# Mutating a nanobody against a Maritalea DUF3224 domain-containing protein

Target sequence: MKLSGTYTHFAWDETVVKQINDQQKLSEALVKEEFDGDLKGSASIKMQIFYCEEGTAQYHGFRLFNGTLKGEQGTLTILETGTWTKDKATTNWQIVEGSGTGAFEGATGNGGYEAGHTKQVDWHLELTR

Starting nanobody, numbered sequentially: QVQLVESGGGLVQPGGSLRLSCAASGIIGNIRGMGWYRQAPGKQRELVARSIYGILTSYADSVKGRFTISRDNDKSTVYLQMNSLKPEDTAVYYCNIDWYNDDTRKVEDSWGQGTQVTVSS

Predicted structure:
């Protein structure tokens, strides 16, 4: 099934793990999110972010979603990988197979988003269960 | 309701500098982003610079290397240091903030009244 919706972040706690030089660093972040649309509820993502040069980064992390799939309650873990370049995020999502509970039991699939300086992210996810 | 007060605009010669500031009051909830937009006569409002949680910074291509955004999260204040000003930087500069309202679970944002920046010889 093809799913779509939005999310917005509302908390971002980031710590520098290692400063390499004036522009390059590795950090870790915990980001809290509110989802709406075909997935409705809350999520948090723990991610690592490598800042390569001013305005560019690469990141990966696990998003733990808790909420509803079109009104049916469950939980799901999504692996996120992506890049930030030219003021745009390009992100790939992969459902962590075996992570789904309730509505997400047996769920697999992939999706992602591209987002710029918007206040919310428009995502898509193709889910099979 | 949130109120935003911009200051620091004015008239400056090409190559000069200005520092804009924006102080926010009446905020309920967690501040996410603070930034600056500008609008020249006959043009659409455009992003100049934005600081998200004091960590993530973005700039319009036309101002990179010349403008620097900074913010004081404890005082709900954002600054724009504008160096090497050019006539094409002439515009009304608007402060914008957004925050997540825990009670409504919605992002709220507000705009300042604007401050004029004029760069002419």
């Amino acid at each position: 099934m093809k799913l779509s919706g939005t999310y917005t972040h509302f908390a971002w706690d980031e710590t520098v793990v290692k400063q390499i030089n004036d522009q390059q660093k590795l950090s870790e972040a915990l980001v809290k999110e509110e989802f709406d649309g075909d997935l409705k509820g809350s999520a948090s993502i723990k991610m690592q972010i490598f800042y390569c040069e001013e305005g560019t980064a690469q990141y990966h992390g696990f998003r733990l979603f808790n909420g509803t799939l079109k009104g049916e309650q469950g939980t799901l873990t999504i692996l996120e990988t992506g890049t930030w370049t030219k003021d745009k995020a390009t992100t790939n999502w992969q459902i962590v197979e075996g992570s789904g509970t309730g509505a997400f039991e047996g769920a697999t699939g992939n999706g992602g988003y591209e987002a710029g300086h918007t206040k919310q992210v428009d995502w898509h996810l193709e889910l099979t269960r | 309701q949130v109120q935003l007060v911009e200051s620091g605009g004015g008239l400056v010669q090409p190559g000069g500098s200005l520092r804009l500031s924006c102080a926010a009051s009446g905020i309920i909830g967690n501040i996410r982003g603070m930034g600056w937009y500008r609008q020249a006569p006959g043009k659409q409002r455009e992003l100049v610079a934005r600081s998200i949680y004091g960590i993530l910074t973005s700039y319009a291509d036309s101002v990179k290397g010349r403008f620097t955004i900074s913010r004081d999260n404890d005082k709900s204040t954002v600054y724009l240091q504008m160096n090497s000003l050019k006539p094409e930087d002439t515009a009304v500069y608007y402060c914008n903030i957004d925050w997540y309202n825990d009670d409504t679970r919605k992002v709220e944002d507000s705009w300042g009244q604007g401050t004029q920046v004029t760069v002419s010889s």

All structures and outcomes here come from computational prediction, and real binding may differ.

## R to G at position 32, S to T at 58, Y to R at 100

Problem: What is the expected effect of these mutations on binding?

Solution: They are expected to diminish it greatly. Originally, binder R32 hydrogen-bonds to target T8, H9 and K119, binder S58 bonds to target H117, and binder Y100 rests against target F10. The candidate has no reliable pose, and no single mutation can be blamed.

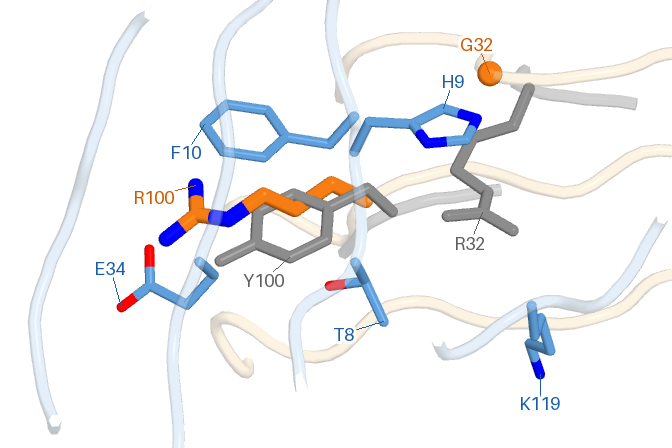
R to G at 32 and Y to R at 100 near target T8, H9 and F10, with old side chains gray, new ones orange and target residues blue. Throughout, dashed lines are the polar contacts of just the one model drawn; the discussion ignores those that don't recur across predictions.

## S to V at position 58, R to Y at 105, D to W at 109

Problem: What is the verdict on this combination?

Solution: It is predicted to be very detrimental. It removes the hydroxyl that bonds to target H117 and two CDR3 salt bridges, from position 105 to target E34 and from 109 to target K119. No convincing complex emerges.

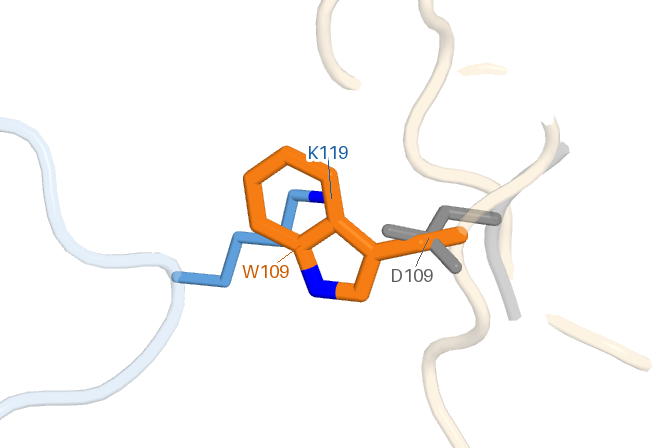
D to W at 109 beside target K119, overlaid on the earlier pose.

## D to E at position 98

Problem: What does this CDR3 mutation do to affinity?

Solution: It leaves predicted affinity about the same. The aspartate has no stable contact, and the longer glutamate only grazes target K119. We keep the starting sequence as the working design.

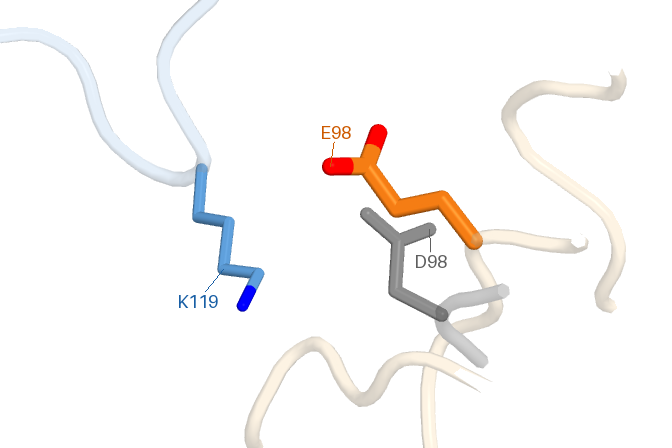
D to E at 98 near target K119.

## Y to D at position 100

Problem: How should this CDR3 mutation affect binding?

Solution: Binding is expected to weaken sharply. The model cannot place the binder reliably, probably because a small, charged side chain cannot replace an aromatic ring against target F10.

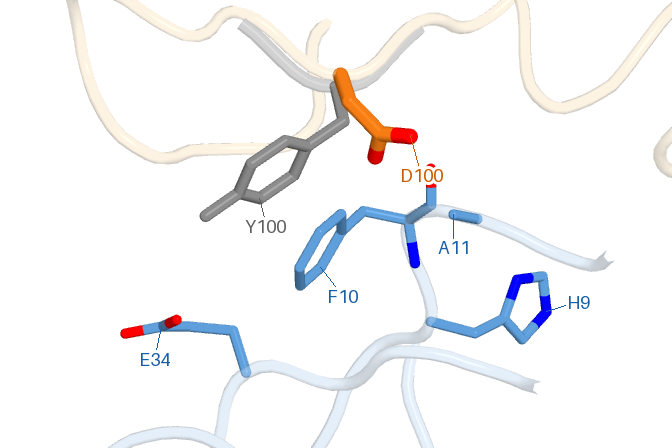
Y to D at 100 near target F10 and E34, overlaid on the earlier pose.

## R to N at position 32, I to V at 55, N to F at 96

Problem: How do these three fare?

Solution: Very poorly, with no dependable pose predicted. Asparagine lacks the reach that lets binder R32 bond to three target residues, valine trims the side chain against target E14, and position 96 has no regular contact to lose. Their effects cannot be separated.

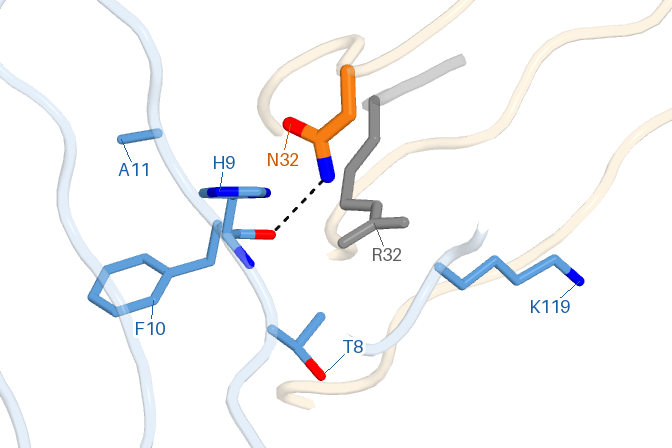
R to N at 32 near target T8, H9 and K119.

## Y to W at position 53, L to D at 56, Y to I at 100

Problem: What happens to affinity here?

Solution: Predicted affinity falls steeply, and the pose becomes uncertain. In the working design, binder Y53 lies along target H9 to W12, and binder L56 touches target W12. Charge beside that ring could be costly, but the aromatic at 100 disappears too.

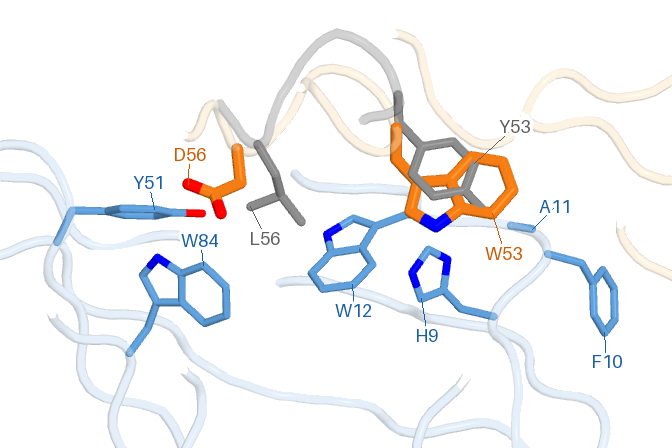
Y to W at 53 and L to D at 56 near target W12, Y51 and W84, overlaid on the earlier pose.

## Y to I at position 100

Problem: What should we expect from this mutation alone?

Solution: Much weaker predicted binding, without a trustworthy pose. Hydrophobicity alone seems insufficient against target F10. This mutation could account for the previous result, which therefore says little about positions 53 and 56.

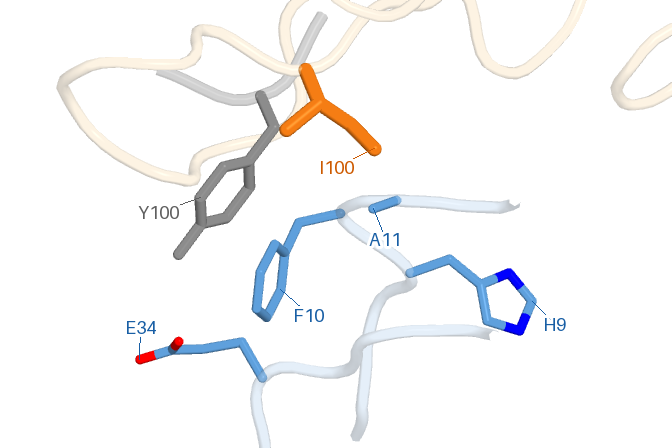
Y to I at 100 near target F10 and E34.

## I to F at position 52

Problem: What is the verdict on this CDR2 mutation?

Solution: It is predicted to be neutral. Isoleucine only brushes target H9, whereas phenylalanine packs against both H9 and H117. Lost contacts with target T8, F10 and W12 may offset the gain. The working design keeps isoleucine.

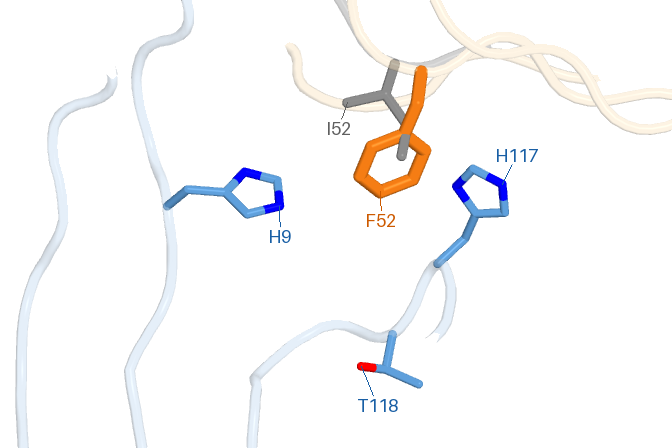
I to F at 52 near target H9 and H117.

## Y to V at position 100

Problem: What does valine here do to affinity?

Solution: It greatly reduces predicted affinity, leaving no credible pose. Like isoleucine, valine is branched and lacks a flat face to lay against target F10.

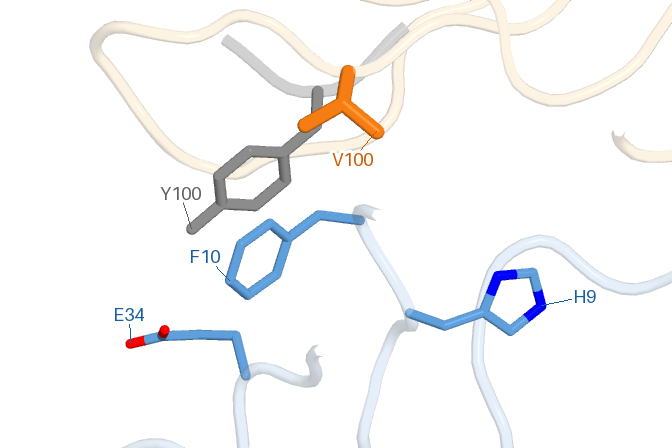
Y to V at 100 near target F10 and E34.

## I to S at position 55

Problem: What is the expected effect of this CDR2 mutation?

Solution: It is expected to enhance binding. Isoleucine rests against charged target E14, while serine hydrogen-bonds to target K25 and Y51, suggesting that this spot prefers a small polar group. The pose also shifts: binder N30 meets target F10 and A11, and binder R32 releases target T8 and K119. This candidate becomes the working design.

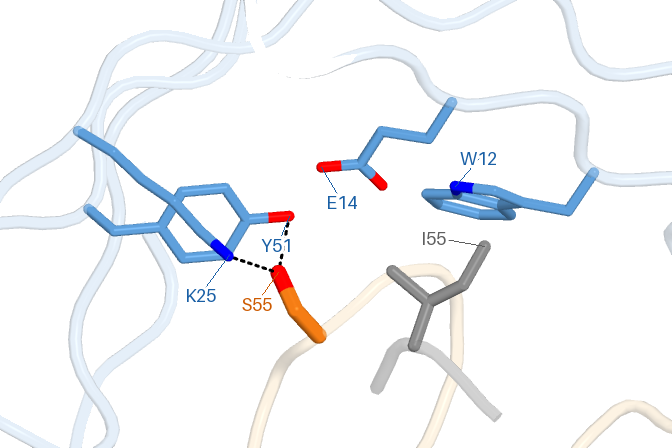
I to S at 55 among target E14, K25 and Y51.

## G to S at position 54

Problem: How do we judge this CDR2 mutation?

Solution: It is predicted to be detrimental. Glycine skims target W12 and E14, but serine makes no lasting contact. Binder S55 loses its bond to target K25, and binder K64 approaches the like-charged target K86. The loop may need glycine's flexibility.

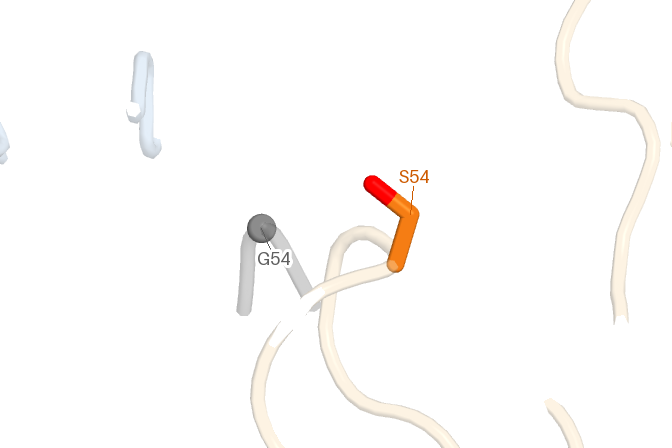
G to S at 54, with the old binder overlaid on the new pose and no target residue close enough to draw.

## V to T at position 107

Problem: What does this CDR3 mutation do to affinity?

Solution: It reduces predicted affinity, and the pose is no longer secure. Valine packs against target K119. Threonine has nearly the same shape but swaps a methyl for a hydroxyl, so this contact probably favors a nonpolar surface.

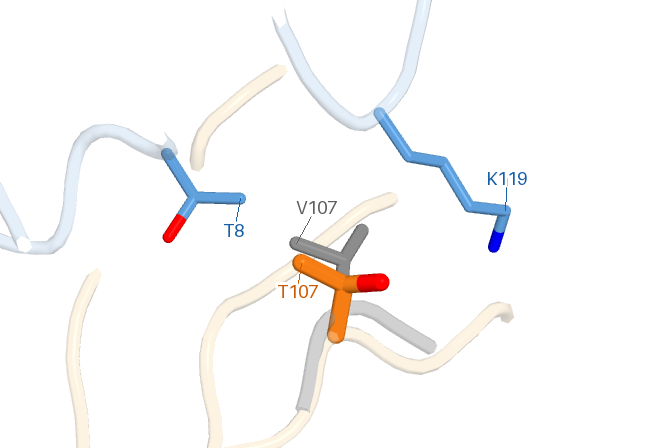
V to T at 107 near target T8 and K119.

## Y to W at position 100

Problem: How should tryptophan here affect binding?

Solution: It is expected to strengthen binding. In the shifted pose, tyrosine packs against target T8 and F10 and hydrogen-bonds to target E34. Tryptophan gives up that bond but packs against all three. Together with the other substitutions here, this suggests that a broad aromatic face matters more than the hydroxyl. We carry the mutation forward.

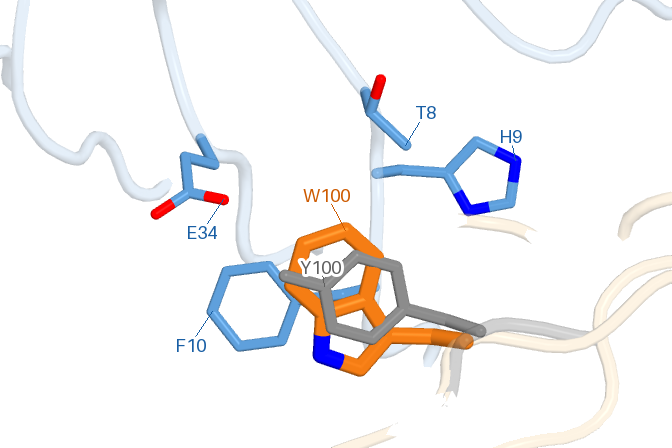
Y to W at 100 against target T8, F10 and E34.

## Y to W at position 53, S to R at 58, D to W at 109

Problem: What is the verdict on this trio?

Solution: It is predicted to be beneficial, and the working design takes all three. At 53, tryptophan keeps tyrosine's contacts with target W12 and W84, leaves H9, and adds target I49 and Y59, a largely hydrophobic patch. At 58, arginine forms a salt bridge with target D87, which serine hardly reaches. At 109, tryptophan trades a salt bridge to target K119 for packing across H117, T118 and K119.

None can be credited separately. Both tryptophans also appear in earlier candidates that score poorly, so a mutation should not be dismissed for the company it keeps.

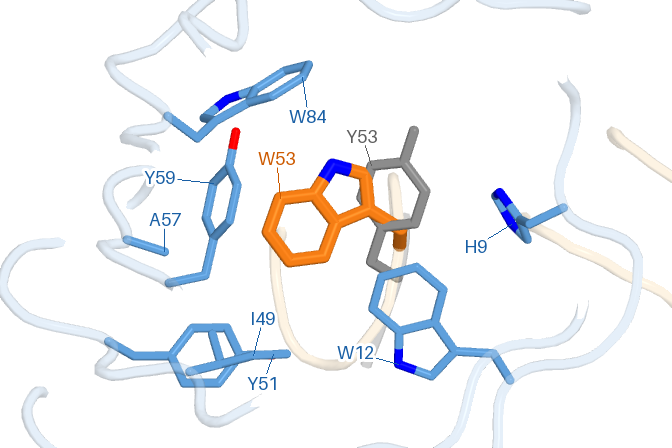
Y to W at 53 among target W12, I49, Y59 and W84.

## Y to R at position 59

Problem: What does this CDR2 mutation do to affinity?

Solution: Predicted affinity barely moves. Tyrosine packs against target E54, and arginine adds a salt bridge and a backbone hydrogen bond there. However, binder S55 loses contacts with target Y51, and binder I52 with target H117, perhaps cancelling the benefit. Tyrosine stays.

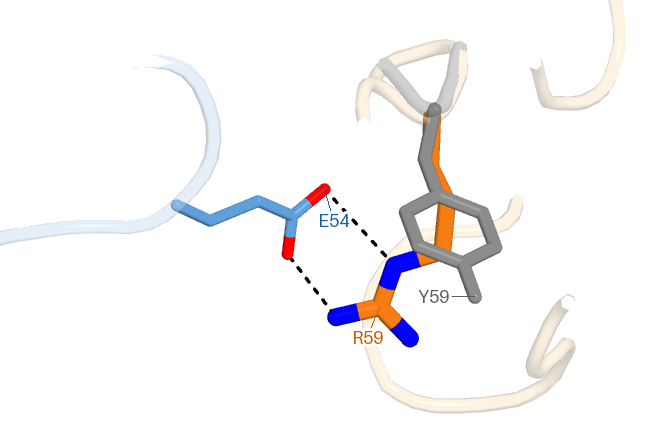
Y to R at 59 beside target E54.

## D to G at position 98

Problem: What is the expected effect of glycine here?

Solution: It is expected to diminish binding greatly, with no reliable pose. Binder D98, initially without a partner, now hydrogen-bonds to target H117. Glycine removes that bond and may also loosen CDR3.

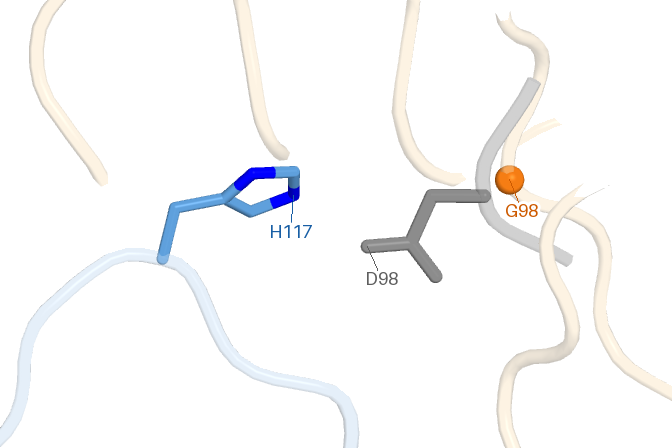
D to G at 98 near target H117, overlaid on the earlier pose.

## What this target wants

The best design carries S55, W100, W53, R58 and W109. It is predicted to bind far better than the start, with a confidently modelled interface.

Final sequence: QVQLVESGGGLVQPGGSLRLSCAASGIIGNIRGMGWYRQAPGKQRELVARSIWGSLTRYADSVKGRFTISRDNDKSTVYLQMNSLKPEDTAVYYCNIDWWNDDTRKVEWSWGQGTQVTVSS

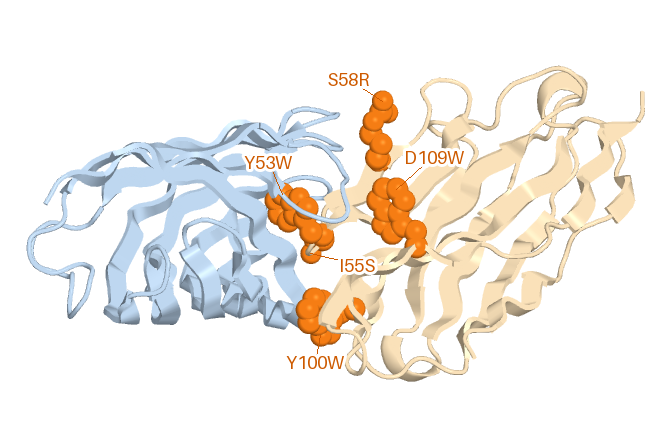
The final complex, with the target pale blue, the binder pale orange and side chains that differ from the start as orange spheres.

The predictions most clearly favor a large aromatic at binder position 100, against target T8, F10 and E34, and a small hydrogen-bonding residue at 55, beside target E14, K25 and Y51. As a group, they also favor tryptophan at 53 on the target's W12 and W84 patch, arginine at 58 opposite target D87, and tryptophan at 109 along target H117 to K119.

The modelled interface also uses binder R32 for hydrogen bonds around target T8 and H9, binder L56 for packing on target Y51 and W84, and binder R105 for a salt bridge to target E34, though none is tested alone.

The predictions argue for keeping binder G54, D98 and V107. They disfavor charged or branched aliphatic residues at 100, a side chain at 54, a polar group at 107 and glycine at 98. Extra contacts at 52 or 59 bring no expected gain when neighboring ones are lost.